# A helical minibinder against a bacterial RNA-binding protein

Start with a phenylalanine. It sits on a helix of our target, a bacterial RNA-binding protein, and side chains from two helices of a 69-residue minibinder gather around its ring.

The target sequence is: MAEYSLGEALNEFLNKSRMKGDIQALRIDAVWENIMGKTVARYTDKLQIIGDKLIIATTVAPLKNELIYQREKIIQRVNEALGQKVIKEIIVK

The starting binder is: SPAGNETPAQRALYFLIARLYGESFAKVGLPEDVPLLKDLKVVLERRPPSPEGRDALAAVEEAIRRLEQ

A model of the two together, with the target as the first chain:
Amino acid sequence: MAEYSLGEALNEFLNKSRMKGDIQALRIDAVWENIMGKTVARYTDKLQIIGDKLIIATTVAPLKNELIYQREKIIQRVNEALGQKVIKEIIVK
Amino acid sequence: SPAGNETPAQRALYFLIARLYGESFAKVGLPEDVPLLKDLKVVLERRPPSPEGRDALAAVEEAIRRLEQ
Repeated sequence: MAEYSLGEALNEFLNKSRMKGDIQALRIDAVWENIMGKTVARYTDKLQIIGDKLIIATTVAPLKNELIYQREKIIQRVNEALGQKVIKEIIVK
Repeated sequence: SPAGNETPAQRALYFLIARLYGESFAKVGLPEDVPLLKDLKVVLERRPPSPEGRDALAAVEEAIRRLEQ
């Protein structure tokens, strides 16, 4: 029996769940607040993973600019928190 | 990787995610989801005691309880 880290167990739970979409949304919301902080999370109107893209919606122009400027660092941090390479690209709307 | 390699911050994040999973399944889960929740419960129980871990475990246990009714 393989030893599961908490991250691996949560990923396995997601993959086996009949509610995968809803569970993935909970996971990405928690990860986002953790890496970016409460203020950025508050001003993020929508987060969604589609394929290998993280779609980020905000009406706050300075936040859009910061997200685009830091996109490679954000990709790295999100994938680290998810425990695997999930996203390759950020789309800021 | 072994549970001991997690940083305290990663552990807290993972416990938060587990708690959110439990809370969601308590609301919209089905009895067929119980085996998966029990697998998660076992992993949570193996961690050293912590407030975040207790909250996560409580949420998953509540989901199991409601779905087994």

Every structure and binding change here is a computational prediction, not an observation.

That phenylalanine is target Phe13. It shares a hydrophobic surface with target Leu6, Leu10, Met19 and Ile23, and a nearby loop carries target Arg18. Each trial mutates the best design so far, which we call the reference.

## The central tyrosine and the flanks of helix 1

Trial 1 is p.Tyr21Phe. Binder Tyr21, in helix 1, lies against target Leu10, Phe13 and Ile23, and the mutation removes only its hydroxyl. The variant ranks far lower, and no reliable bound arrangement emerges. The hydroxyl may supply a polar interaction, although the starting contacts do not show one.

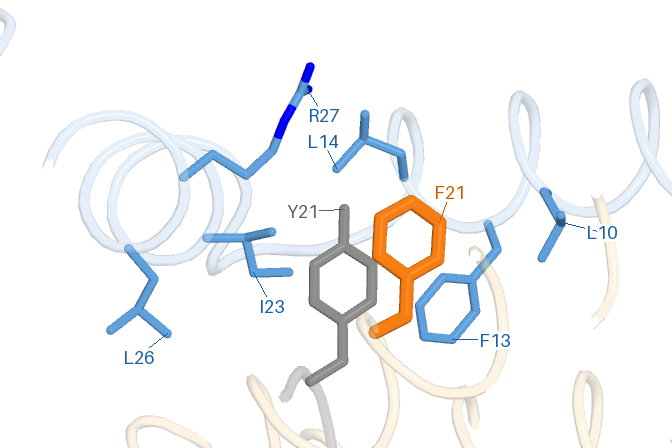
Binder p.Tyr21Phe, with the old side chain in gray, the new one in orange, and target residues including Leu10, Phe13 and Ile23 in blue. The close-ups each come from a single predicted structure, whose polar contacts are dashed; the discussion ignores those that don't recur across predictions.

Trial 2 pairs p.Leu16Lys with p.Arg47Gln. Binder Leu16, in helix 1, grazes target Ala30, while Arg47, in a binder loop, hydrogen-bonds to the backbone of target Tyr4 and rests on target Leu6. The pair is predicted to be beneficial and becomes the reference.

Binder Lys16 now forms a salt bridge with target Glu33, and Gln47 keeps the Leu6 contact without the hydrogen bond. Binder Glu6 also gains hydrogen bonds to target Ser5 and the Gly7 backbone. The new charge pair plausibly helps, but this trial cannot separate the mutations.

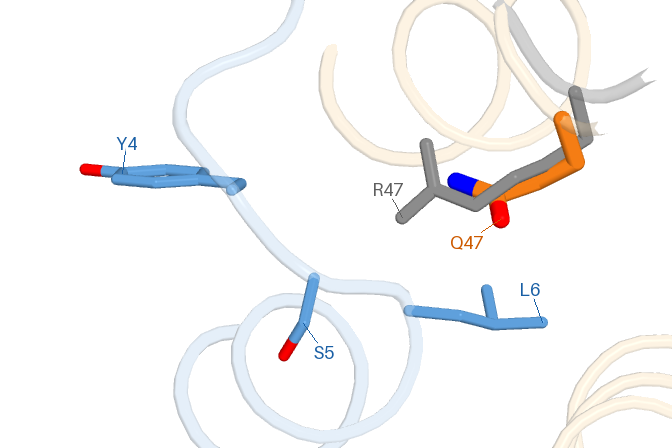
Binder p.Arg47Gln beside target Tyr4, Ser5 and Leu6.

In trial 3, p.Phe15Asn replaces a helix 1 ring that leans on target Leu6. Computed binding goes up, and we carry the mutation forward. Asn15 still touches Leu6, and binder Leu44 comes into contact with it as binder Glu6 and Gln47 stop packing there. Perhaps the smaller side chain lets the helices settle differently around this leucine.

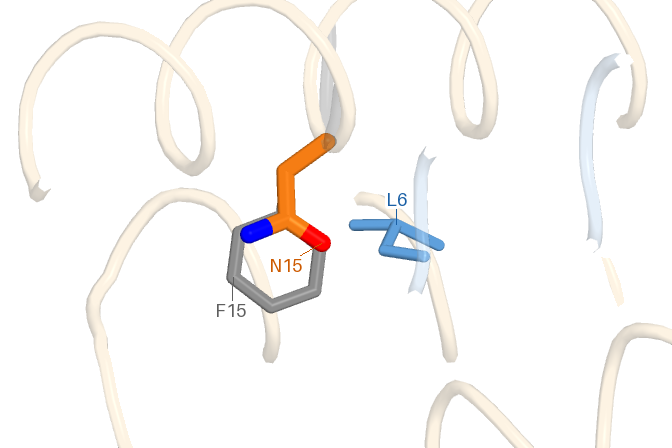
Binder p.Phe15Asn next to target Leu6.

Trial 4 combines p.Tyr21Phe with p.Leu36Thr. Binder Tyr21 now touches target Leu10, Phe13, Ile23 and Leu26, and binder Leu36, in helix 2, meets target Phe13, Lys16 and Ser17. The combination is predicted to be strongly deleterious. The binder cannot be placed with confidence. Given trial 1, the missing hydroxyl could suffice, so we learn little about threonine.

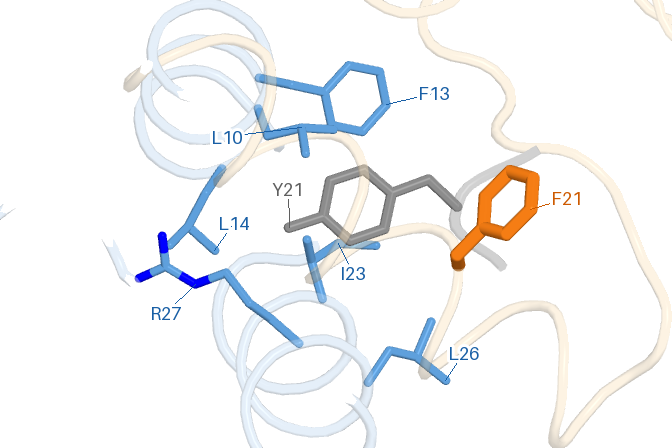
Binder p.Tyr21Phe, laid onto the earlier design's pose, among target residues including Leu10, Phe13, Ile23 and Leu26.

Trial 5, p.Lys16Val, changes the binder lysine that pairs with target Glu33. It ranks lower than the reference. Valine, short and uncharged, makes no lasting contact with the target, which supports the idea that the salt bridge contributes.

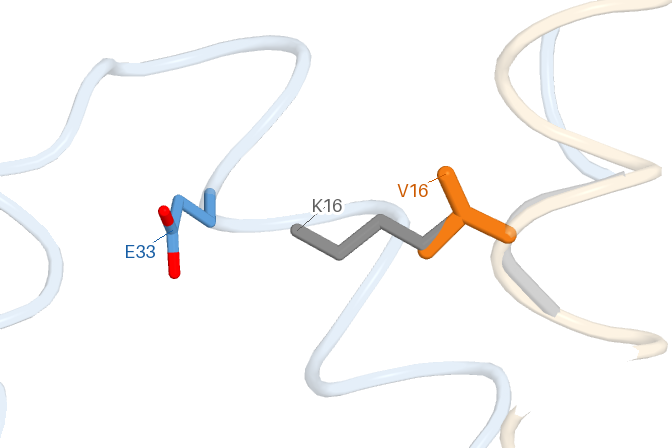
Binder p.Lys16Val opposite target Glu33.

## The connecting loop and the hydrophobic face

Trial 6 takes us to the loop between helices 1 and 2, where p.Leu30Asp replaces a leucine lying against target Arg18. Computed binding goes down sharply.

Asp30 does form a salt bridge with Arg18. However, the arginine loses its hydrogen bond to the backbone of binder Val28 and its packing with binder Asp33, and binder Tyr21 parts from target Leu26. The leucine probably holds the arginine in position. With binder Glu32 and Asp33 already nearby, another acid may also crowd negative charge together.

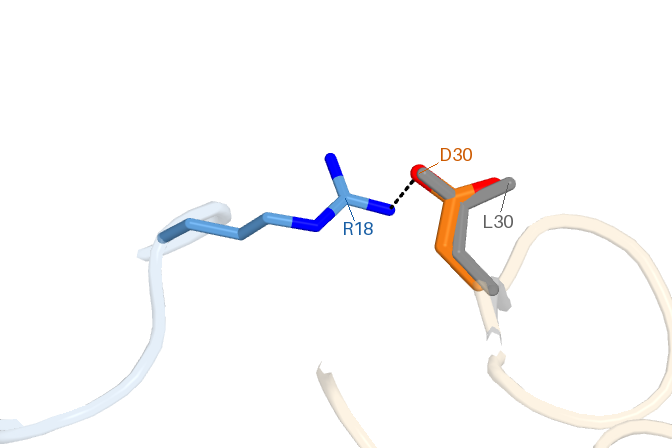
Binder p.Leu30Asp alongside target Arg18.

Trial 7 brings p.Arg11Leu and p.Gly29Asp. Binder Arg11, in helix 1, only brushes target Leu6, and Gly29, in the connecting loop, hardly meets target Arg18. The variant ranks far lower, with no dependable model of the complex. Such faint contacts do not explain this. The loop may need glycine's backbone freedom, but either mutation could be responsible.

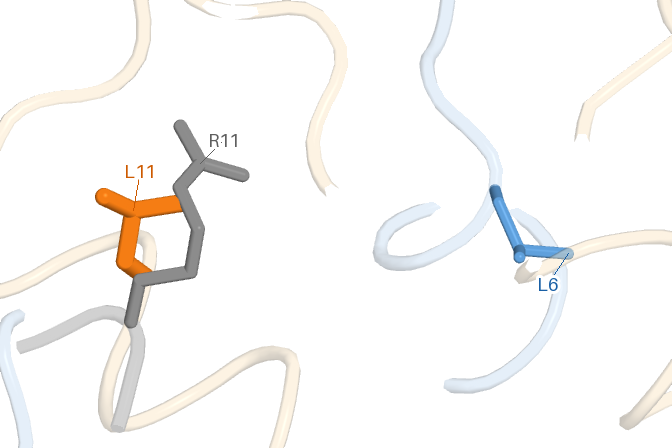
Binder p.Arg11Leu near target Leu6.

Trial 8 makes p.Leu13Val and p.Leu37Ile. Binder Leu13, in helix 1, sits against target Ala30, Val31 and Asn34, and binder Leu37, in helix 2, against target Phe13. Together they are predicted to be highly deleterious, and the binding geometry becomes uncertain. Both replacements branch close to the backbone, which could spoil the fit or weaken the helices; we cannot apportion the loss.

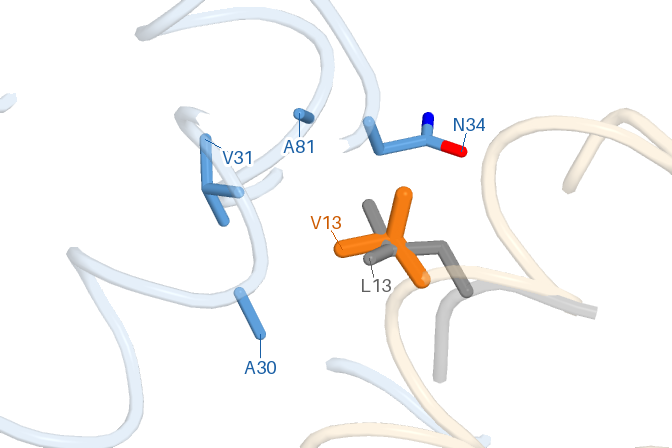
Binder p.Leu13Val with target Ala30, Val31, Asn34 and Ala81.

In trial 9, p.Leu37Arg alone changes that same binder leucine on target Phe13. Computed binding drops steeply, and no convincing placement remains. A long, charged side chain is probably costly to bury where leucine offers the ring a nonpolar surface.

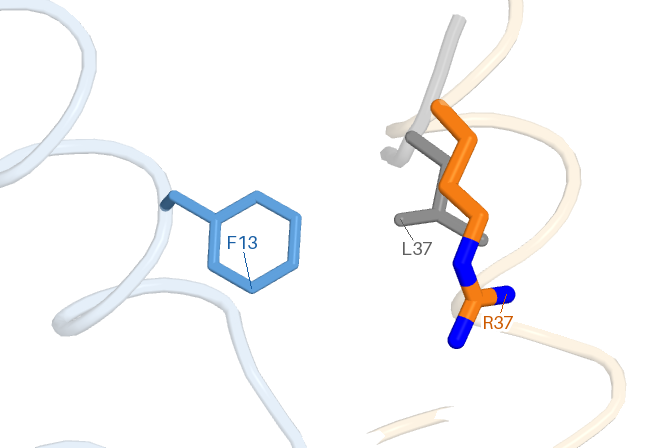
Binder p.Leu37Arg, laid onto the earlier design's pose, beside target Phe13.

Trial 10 joins p.Lys16Arg, at the salt bridge to target Glu33, with p.Leu37Tyr, at the contact with target Phe13. This variant ranks far below the reference, and its contacts cannot be read reliably. Arginine preserves the positive charge, so the bulky tyrosine is the likelier cause, though neither mutation is tested alone.

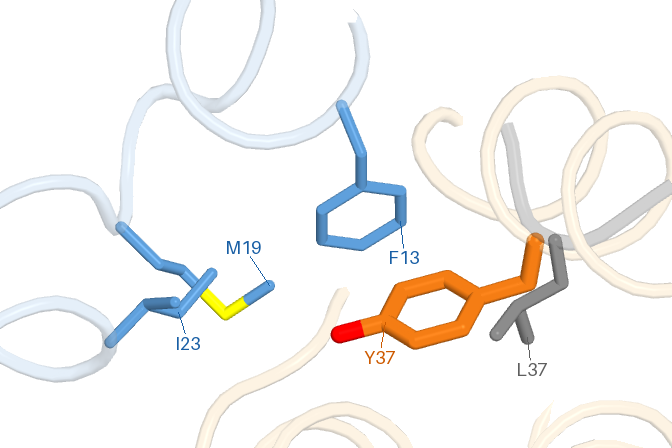
Binder p.Leu37Tyr near target Phe13, Met19 and Ile23.

## The rim of the site

Trial 11 consists of p.Asn15Ile and p.Glu32Phe. Binder Asn15 touches target Leu6, while binder Glu32, in helix 2, lies against target Arg18 and forms a salt bridge with it. The predicted effect is strongly deleterious. Ile15 keeps the Leu6 contact and binder Gln47 regains it, but Phe32 finds no stable partner on the target. The lost charge pair is a reasonable explanation, although isoleucine may share the cost.

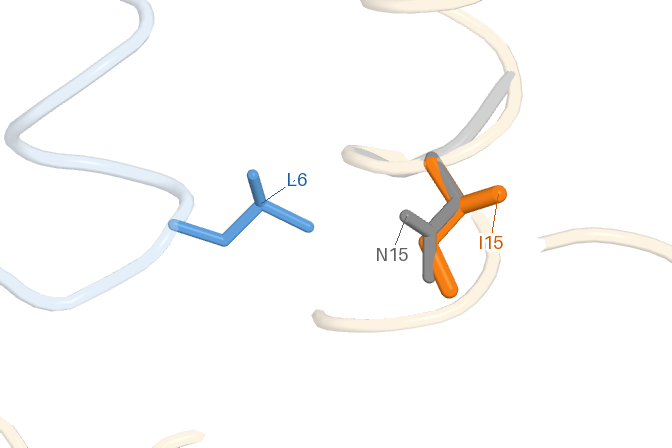
Binder p.Asn15Ile beside target Leu6.

Trial 12 is p.Ser24Met, at a helix 1 serine that just skims target Met19 and Leu26. The variant ranks higher and becomes the reference.

Met24 reaches across target Met19, Asp22, Ile23 and Leu26. Binder Leu20 now meets target Leu26 too, and binder Tyr21 gains a hydrogen bond to the backbone of target Leu10. Tyr21 also comes against target Arg27, which binder Ile17 leaves. The long, flexible methionine appears to fill space that serine leaves empty.

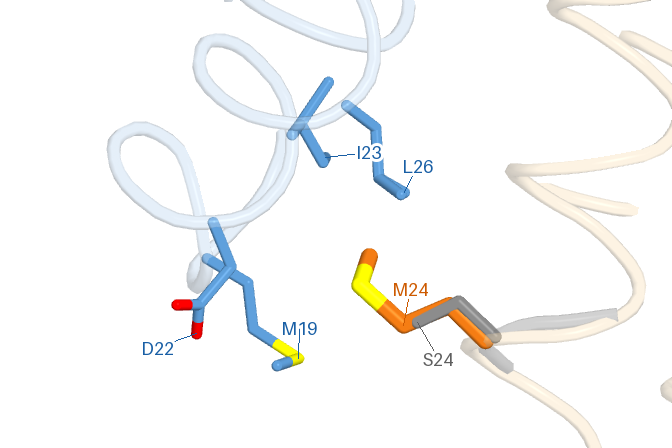
Binder p.Ser24Met with target Met19, Asp22, Ile23 and Leu26.

## Along helix 2

Trial 13, p.Leu36Met, changes the binder leucine that covers target Phe13, Lys16 and Ser17. It is predicted to be neutral, and the reference stays. Methionine touches the same residues, which suggests that it can do leucine's job here. Elsewhere, binder Ala3, Asp33 and Val43 stop packing against target Glu3, Arg18 and Tyr4, respectively, without an evident net cost.

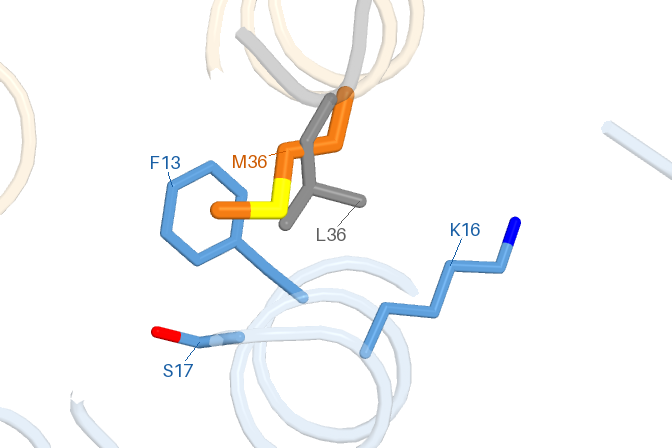
Binder p.Leu36Met against target Phe13, Lys16 and Ser17.

In trial 14, p.Leu44Ile alters a binder leucine in contact with target Leu6. Computed binding is essentially unchanged, so we keep leucine. Ile44 scarcely reaches Leu6, and binder Leu13 loses contact with target Ala30. Neither contact seems decisive.

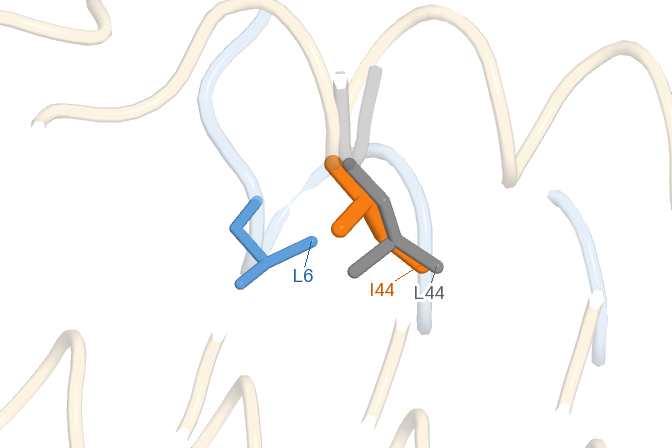
Binder p.Leu44Ile near target Leu6.

Trial 15 is p.Asp33Glu. Binder Asp33 nestles against target Arg18 in a salt bridge, and the mutation lengthens it by one methylene. The variant ranks lower. The glutamate retains both packing and charge pairing, but binder Glu32 loses its own bridge to Arg18, and binder Val43 leaves target Tyr4. The extra length may disturb how the neighboring acids share the arginine.

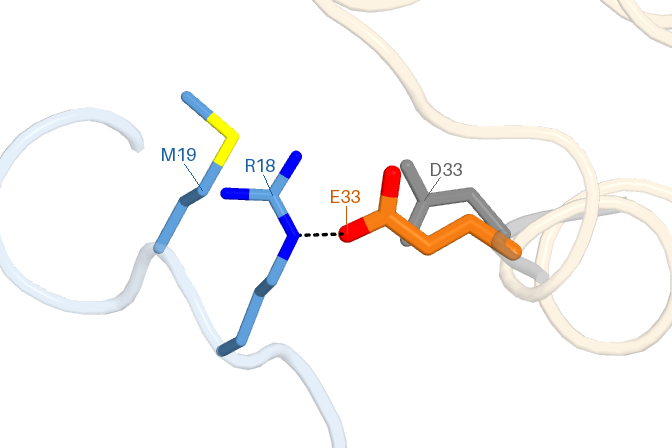
Binder p.Asp33Glu beside target Arg18 and Met19.

Trial 16, p.Val43Ser, replaces a binder valine that touches target Tyr4, Leu6 and Ala9. It ranks about level with the reference and is not carried forward. Ser43 keeps only a glancing contact with Ala9, so packing at this position appears to add little.

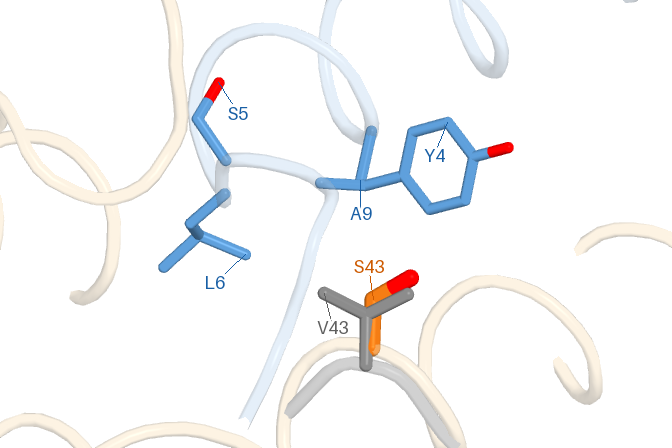
Binder p.Val43Ser with target Tyr4, Ser5, Leu6 and Ala9.

## The whole interface

The best design overall is the one from trial 12, which carries p.Phe15Asn, p.Leu16Lys, p.Ser24Met and p.Arg47Gln. It ranks far higher than the start, and its interface is predicted with confidence.

Its sequence is: SPAGNETPAQRALYNKIARLYGEMFAKVGLPEDVPLLKDLKVVLERQPPSPEGRDALAAVEEAIRRLEQ

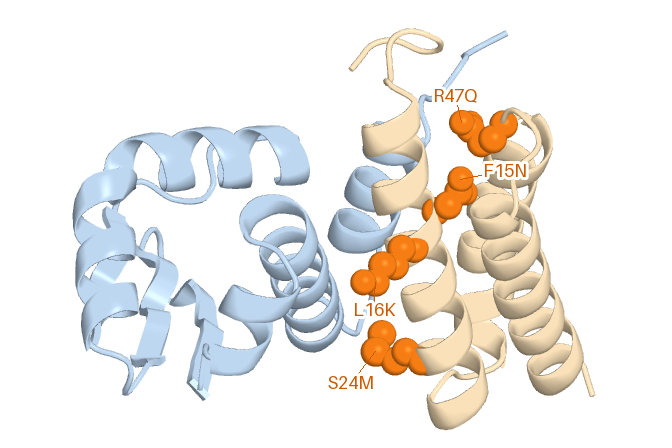
The final complex, with the target in pale blue, the binder in pale orange, and side chains that differ from the start as orange spheres.

So what does this target want? At the center, the predictions favor closely fitted hydrophobic side chains around target Phe13, supplied by binder Tyr21, Phe25, Leu36, Leu37 and Leu40. They favor tyrosine over phenylalanine at binder position 21, perhaps because of the hydrogen bonds it makes in the final model to target Arg27 and the Leu10 backbone. They also favor leucine at position 37, although only arginine is tested there alone.

Around that center, they favor methionine at binder position 24 to reach the patch around target Met19 and Leu26, lysine at 16 to pair with target Glu33, and asparagine over phenylalanine at 15. For target Arg18, they favor a mixed setting: a nonpolar surface from binder Leu30, a backbone hydrogen bond from Val28, and negative charge from Glu32 and Asp33.

The models tolerate methionine at binder position 36, isoleucine at 44 and serine at 43. They argue against removing the Tyr21 hydroxyl, putting arginine at 37, lengthening Asp33, or trading the packing of Leu30 for another salt bridge.